# Nanobody variants against a PadR family regulator

The target is a bacterial PadR family transcriptional regulator.

Target sequence: MDVQLKRGILGGMVLSILKSGDTYGYELTEKITRQLDIAEMTLYPILRRFETQGCLTTYSIEYGGRLRKYYRITPEGRKKLAEIKAELIELRQIIDSIIGGDGIGGHSNE

Starting nanobody, numbered sequentially along the chain: QLQLVESGGGLVQPGGSLRLSCEASGFTFFISPMAWYRQAPGKQRELVAFITSLGTADYADSVKGRFTISRDNAKNTVYLQMNSLRPEDTAIYYCAKILIDEGGGLKTYWGKGTPVTVSS

The predicted pose of the binder on its target:
Amino acid sequence: MDVQLKRGILGGMVLSILKSGDTYGYELTEKITRQLDIAEMTLYPILRRFETQGCLTTYSIEYGGRLRKYYRITPEGRKKLAEIKAELIELRQIIDSIIGGDGIGGHSNE
Amino acid sequence: QLQLVESGGGLVQPGGSLRLSCEASGFTFFISPMAWYRQAPGKQRELVAFITSLGTADYADSVKGRFTISRDNAKNTVYLQMNSLRPEDTAIYYCAKILIDEGGGLKTYWGKGTPVTVSS
């Protein structure tokens, strides 16, 4: 999959995972790379941008001198996710047109 | 008003087990991260276990593999299962609610604590 296409859906994946609950950076990275083969260094700029935009916040929990950083989606992030979902639905229609040229099968509406 | 009521502490021999409970009221429990802390005599209060609203848990290295935090949102209760107890686990154990503000700042609300003594 092309890098630019991966980046176009990566923002939605991040916010969708965080909508399901707070998590820490390594777990978030693992969940994304399991589904979308991308370099970890591609993910961090997106997280930083979302934090700057107010779409997520971070907090740290100390475990005997070790800090673990957690990510949490905000109300603004939930709004951003809804916008991304609308764009992805529109993209899906374009993709269906490209791939399924003669995809008008008799049973596709079951 | 916010209340956190711990129970289940007591005296136990090394290698034994205890299950602590914390009943919560006065806030929306199912969206709140919860934790267990402990304070041994003469020591600083330290985090033992942390659990997110959806059940992602983590632990201090000193108790990992022996302690398990869990929650029951229907009962507004958080638990700490403590296995393979050691004398160094002797402490007052505190249930805590952790509030995270928009900037990532933390505010901790404490229970009154339940004492645990591990000795032969």
């Amino acid at each position: 999959m092309d890098v630019q296409l991966k980046r176009g859906i990566l923002g939605g994946m991040v916010l969708s995972i965080l909508k399901s609950g707070d998590t820490y950076g390594y777990e978030l990275t693992e969940k994304i790379t399991r589904q979308l083969d991308i370099a970890e260094m591609t993910l961090y700029p997106i997280l930083r941008r979302f934090e700057t935009q107010g779409c997520l916040t971070t907090y740290s929990i100390e475990y005997g001198g070790r800090l673990r950083k957690y990510y949490r989606i905000t109300p603004e992030g939930r709004k951003k996710l809804a916008e991304i979902k609308a764009e992805l639905i529109e993209l899906r229609q374009i993709i269906d047109s490209i791939i399924g040229g003669d995809g008008i099968g008799g049973h596709s509406n079951e | 008003q916010l209340q956190l009521v711990e129970s289940g502490g007591g005296l136990v021999q090394p290698g034994g087990s205890l299950r602590l409970s914390c009943e919560a009221s006065g806030f929306t429990f199912f969206i709140s991260p919860m934790a267990w802390y402990r304070q041994a005599p003469g020591k600083q209060r330290e985090l033992v276990a942390f659990i997110t609203s959806l059940g992602t848990a983590d632990y201090a290295d000193s108790v990992k593999g022996r302690f398990t935090i869990s929650r029951d949102n229907a009962k507004n209760t958080v638990y700490l299962q403590m296995n393979s107890l050691r004398p160094e686990d002797t402490a007052i154990y505190y249930c805590a609610k952790i509030l995270i503000d928009e900037g990532g700042g933390l505010k901790t609300y404490w229970g009154k604590g339940t004492p645990v003594t591990v000795s032969s």

Every structure and every effect on binding described here comes from computation, not from experiment.

## Aspartate 58 to phenylalanine, tyrosine 59 to tryptophan

What do two larger aromatic side chains do in CDR2?

Prediction: The variant underperforms the start in silico. Binder Asp58 originally rests against target Tyr63 and forms a salt bridge with target Arg68, while binder Tyr59 only grazes Tyr63. The variant cannot be placed reliably, perhaps because the charge pair is gone. The start remains the running best.

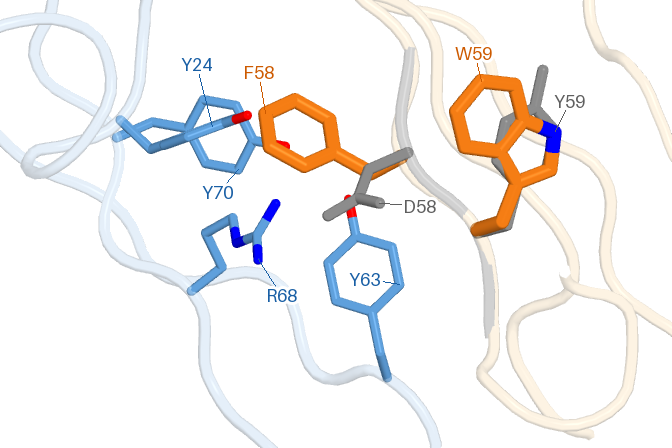
Aspartate 58 to phenylalanine and tyrosine 59 to tryptophan, overlaid on the earlier pose, with old side chains gray, new ones orange and target Tyr63 and Arg68 blue. Dashes in these pictures mark polar contacts in a single prediction; the text goes by what most predictions agree on, which may be fewer bonds.

## Isoleucine 100 to lysine, glycine 104 to valine

How does CDR3 respond to a positive charge and a branched side chain?

Prediction: Binding is predicted to be worse, and neither change is kept. Binder Ile100 lies against target Tyr59 and Arg72, and binder Gly104 brushes target Thr58 and Tyr59. Lysine might repel Arg72, or valine might restrict the loop, but no dependable pose emerges to tell.

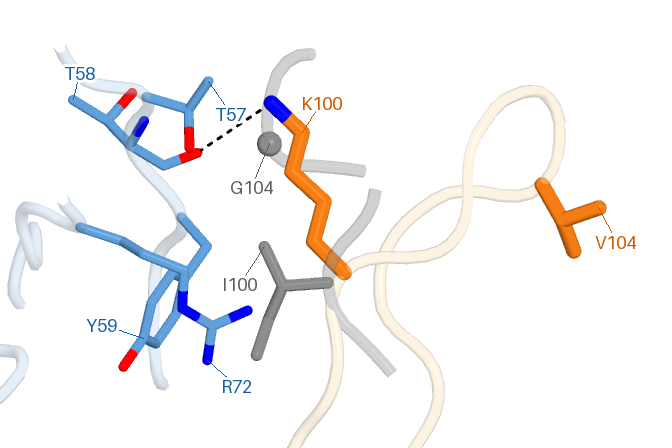
Isoleucine 100 to lysine and glycine 104 to valine, near target Thr58, Tyr59 and Arg72.

## Phenylalanine 30 to serine, isoleucine 100 to valine

What follows from smaller side chains in CDR1 and CDR3?

Prediction: This variant is expected to be a stronger binder and becomes the running best. Binder position 30 has no lasting target contact either way, and Val100 still meets target Tyr59 and Arg72. Elsewhere, binder Thr56 gains packing against target Tyr24, while target Arg66 gains a salt bridge from binder Asp58 and a backbone hydrogen bond from binder Tyr59. The binder may settle more closely, though neither change can be credited alone.

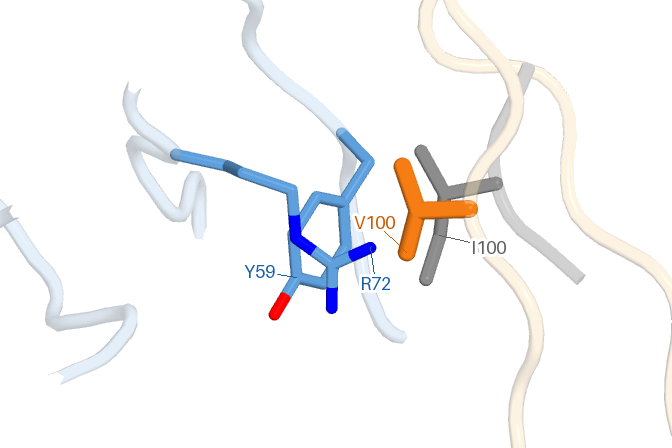
Isoleucine 100 to valine, beside target Tyr59 and Arg72.

## Threonine 56 to leucine, aspartate 58 to leucine

How do leucines fare at two polar CDR2 positions?

Prediction: The variant is predicted to bind far worse and is dropped. In the running best, binder Thr56 touches target Tyr24 and hydrogen-bonds to Glu27, while binder Asp58 pairs with target Arg66 and Arg68. Leucine can supply neither polar interaction, which may be why the variant finds no clear placement.

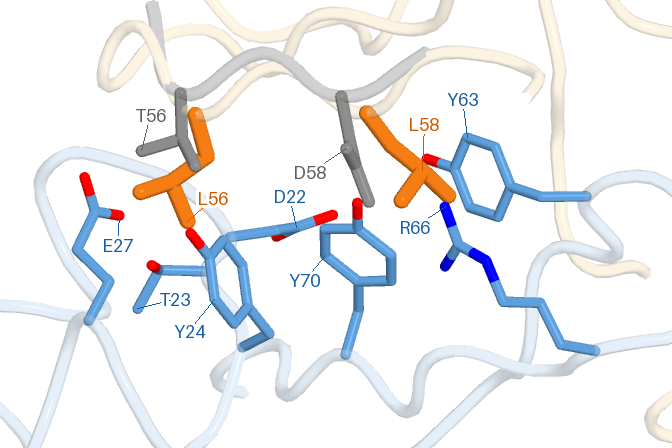
Threonine 56 to leucine and aspartate 58 to leucine, overlaid on the earlier pose near target Tyr24, Glu27 and Arg66.

## Phenylalanine 50 to methionine, threonine 56 to tyrosine

What if CDR2 gives up one aromatic ring and acquires another?

Prediction: A much weaker binder is expected, so the running best stands. Binder Phe50 nestles among target Ile61, Tyr63 and Tyr70, a patch that flexible methionine may fill less well. Tyrosine may also be too long to keep binder Thr56's hydrogen bond to target Glu27. The new pose is too uncertain to check either idea.

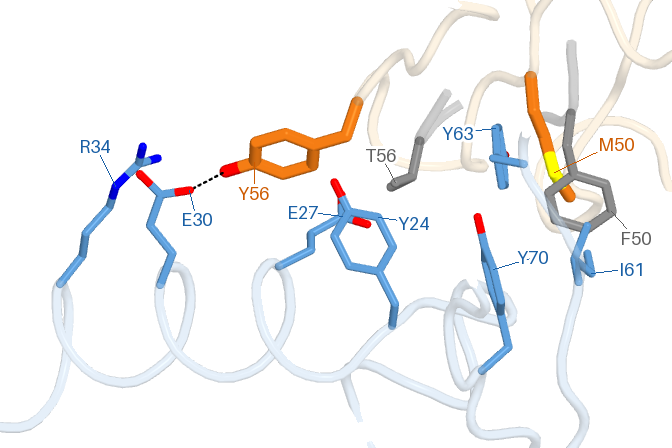
Phenylalanine 50 to methionine and threonine 56 to tyrosine, with target Glu27, Ile61, Tyr63 and Tyr70.

## Proline 33 to tryptophan

What does a large ring do at this CDR1 position?

Prediction: It underperforms heavily in silico and is not kept. Binder Pro33 sits just within reach of target Asp22, Tyr59 and Arg72. Tryptophan yields no convincing pose, suggesting that the gap is too small for it.

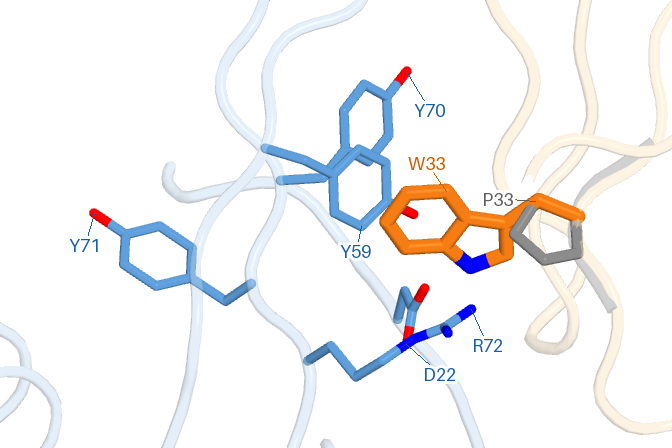
Proline 33 to tryptophan, overlaid on the earlier pose near target Asp22, Tyr59 and Arg72.

## Aspartate 58 to leucine, glycine 103 to alanine

How do more hydrophobic residues in CDR2 and CDR3 compare with the running best?

Prediction: The pair is predicted to bind much worse and is set aside. Binder Gly103 only skims target Thr57, whereas binder Asp58 holds target Arg66 and Arg68. The lost charge is the likelier cause, but the changes come together and the resulting pose is unresolved.

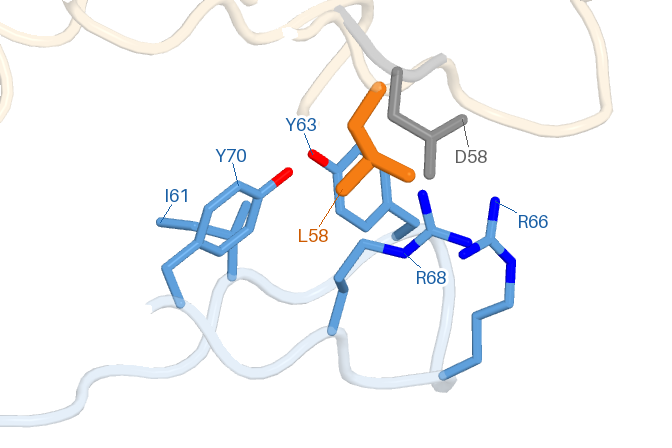
Aspartate 58 to leucine, overlaid on the earlier pose near target Tyr63, Arg66 and Arg68.

## Threonine 56 to tyrosine, valine 100 to isoleucine

What happens when a CDR2 tyrosine accompanies the original CDR3 isoleucine?

Prediction: This is expected to be a far weaker binder, and both changes are discarded. Its contacts cannot be modelled reliably. Isoleucine fits against target Tyr59 and Arg72 in the starting design, so suspicion falls more on replacing binder Thr56, which engages target Tyr24 and Glu27.

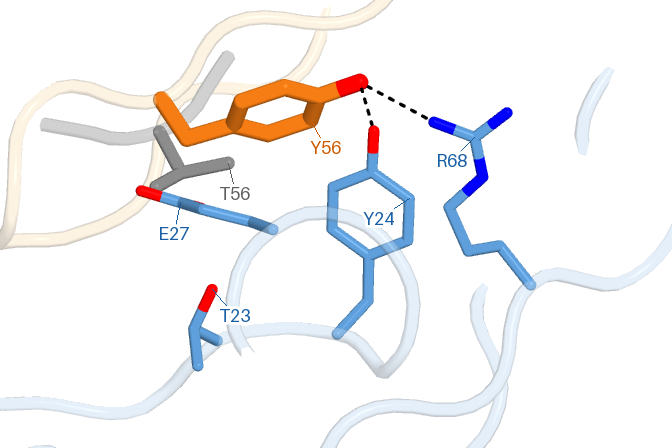
Threonine 56 to tyrosine, near target Thr23, Tyr24 and Glu27.

## Threonine 56 to asparagine, valine 100 to tyrosine

What about an amide and an aromatic ring at those same positions?

Prediction: In silico the variant greatly underperforms the running best, which stays. Asparagine is polar but may not reproduce threonine's fit against target Tyr24 and Glu27, and tyrosine may crowd valine's place beside target Tyr59 and Arg72. Without a trustworthy pose, either could be responsible.

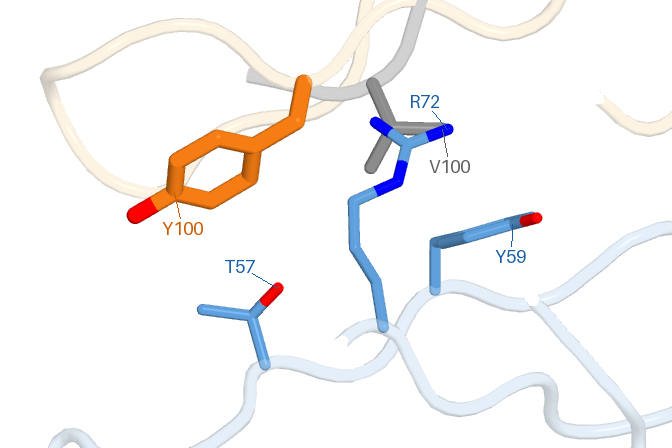
Valine 100 to tyrosine, near target Thr57, Tyr59 and Arg72.

## Aspartate 58 to isoleucine

What does a hydrophobic residue do here with no accompanying change?

Prediction: Far worse binding is predicted, and the change is rejected. Isoleucine could in principle lean on target Tyr63 as aspartate does, but it cannot form salt bridges with target Arg66 and Arg68. This change alone leaves the pose undefined, suggesting that the site needs a polar partner.

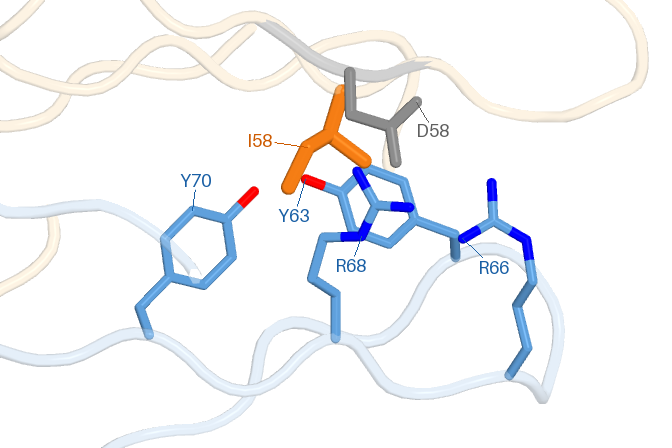
Aspartate 58 to isoleucine, overlaid on the earlier pose near target Tyr63, Arg66 and Arg68.

## Threonine 52 to lysine, leucine 54 to serine

How does CDR2 take a long charged residue and a short polar one?

Prediction: The variant is expected to be a much weaker binder and goes no further. Binder Thr52 fits against target Asp22 and Tyr70 and hydrogen-bonds to the Asp22 backbone, while binder Leu54 covers target Ser20 and Gly21. No firm pose results. Despite the nearby acid, lysine may be unable to replace threonine's short-range bond, and serine may also contribute.

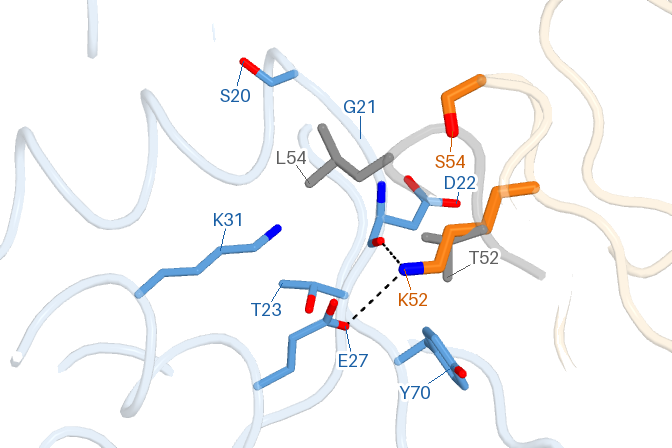
Threonine 52 to lysine and leucine 54 to serine, with target Ser20, Gly21, Asp22 and Tyr70.

## Proline 33 to asparagine

What does a small amide do in CDR1?

Prediction: It outperforms the running best in silico and is carried forward. Where proline makes only glancing contact, binder Asn33 hydrogen-bonds to target Asp22 and Tyr59. Binder Leu54 and Thr56 also gain contact with target Thr23, including a hydrogen bond from Thr56. Asparagine seems to reach these polar partners without tryptophan's bulk.

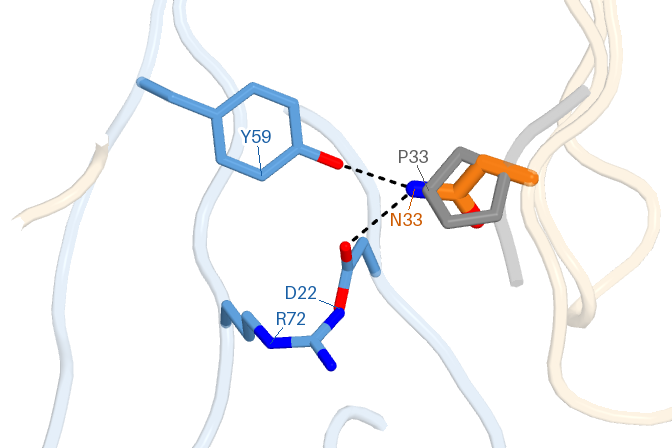
Proline 33 to asparagine, with target Asp22, Tyr59 and Arg72.

## Leucine 54 to glycine, leucine 99 to aspartate

What comes of replacing a leucine in both CDR2 and CDR3?

Prediction: The variant is predicted to bind better and takes over as the running best. Binder Leu54 contacts target Ser20, Gly21, Thr23 and Lys31, whereas glycine merely brushes the first two. Binder position 99 has no consistent target contact before or after. The contacts do not explain this gain.

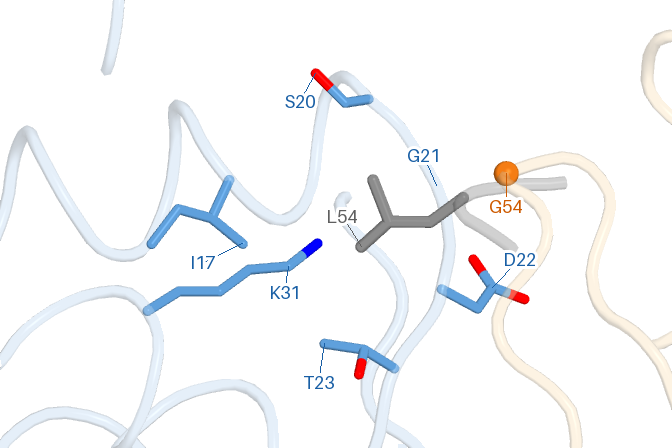
Leucine 54 to glycine, near target Ser20, Gly21, Thr23 and Lys31.

## Glutamate 102 to arginine, leucine 106 to glutamate

What if CDR3 has one charge reversed and another added?

Prediction: A weaker binder is expected, and neither change is retained. Binder Leu106 lies against target Tyr59 and Ile61, while glutamate there makes no stable contact. Binder position 102 trades a faint touch on target Thr57 for one on Pro75. The pose moves, and binder Val100 loses its packing against target Arg72. The missing hydrophobic contact at 106 is a plausible cause, though it is not isolated.

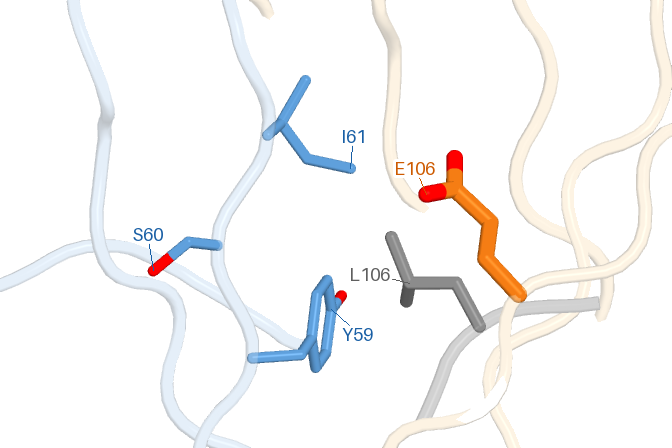
Leucine 106 to glutamate, near target Tyr59, Ser60 and Ile61.

## Aspartate 58 to threonine

How does a neutral polar residue compare with the acid in CDR2?

Prediction: Threonine underperforms in silico, so aspartate stays. Binder Thr58 contacts target Tyr24, Tyr63 and Arg68 and hydrogen-bonds to Tyr63 and Tyr70. However, the salt bridges disappear, as do binder Phe50's packing against target Tyr63 and binder Tyr59's backbone bond to target Arg66. The new hydrogen bonds apparently compensate only in part.

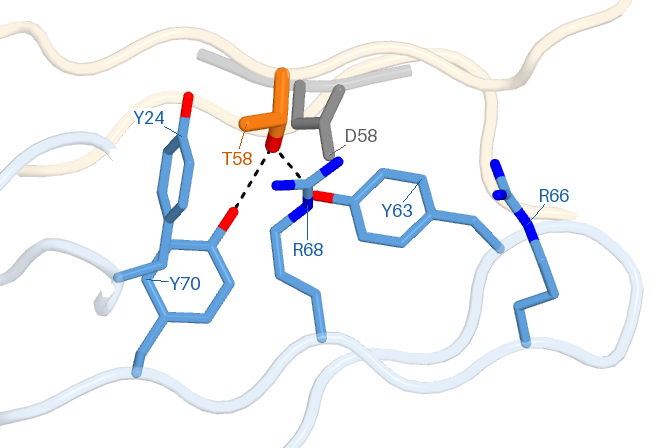
Aspartate 58 to threonine, with target Tyr63, Arg66, Arg68 and Tyr70.

## Aspartate 58 to tryptophan

What does a broad aromatic ring do among the target's tyrosines and arginines?

Prediction: The variant is predicted to bind far worse and is not adopted. Tryptophan can stack against such residues, but here it gives no credible pose. It removes the charge that pairs with target Arg66 and Arg68 and probably crowds the site.

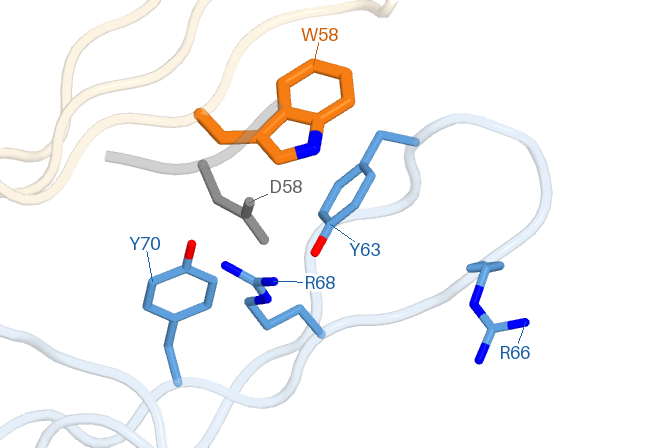
Aspartate 58 to tryptophan, near target Tyr63, Arg66 and Arg68.

## What this target wants from a binder

The overall best design carries phenylalanine 30 to serine, proline 33 to asparagine, leucine 54 to glycine, leucine 99 to aspartate and isoleucine 100 to valine. It is predicted to bind far better than the start, with moderate confidence in the modelled interface.

Final sequence: QLQLVESGGGLVQPGGSLRLSCEASGFTFSISNMAWYRQAPGKQRELVAFITSGGTADYADSVKGRFTISRDNAKNTVYLQMNSLRPEDTAIYYCAKIDVDEGGGLKTYWGKGTPVTVSS

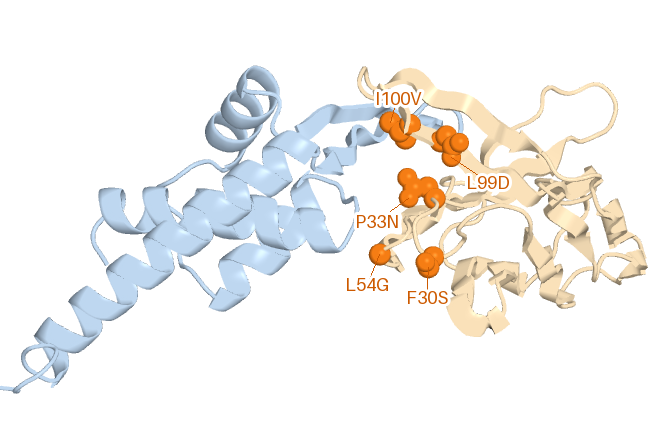
The final complex, with the target pale blue, the binder pale orange and side chains that differ from the start as orange spheres.

The predictions favor an acid at binder position 58, facing target Arg66 and Arg68. They also favor compact hydrogen-bonding residues on the binder: Asn33 for target Asp22 and Tyr59, Thr52 for the Asp22 backbone, and Thr56 for target Glu27. Hydrophobic packing comes from binder Phe50 against target Ile61, Tyr63 and Tyr70, and from binder Val100 and Leu106 around target Tyr59.

The evidence is clearest at binder positions 33 and 58, the only ones changed alone. There the predictions disfavor a bulky ring at 33 and any loss of charge at 58, especially to a hydrophobic residue. Paired changes also suggest avoiding larger side chains at 52 and 56, removal of the ring at 50, a ring at 100, and charges at 100 or 106.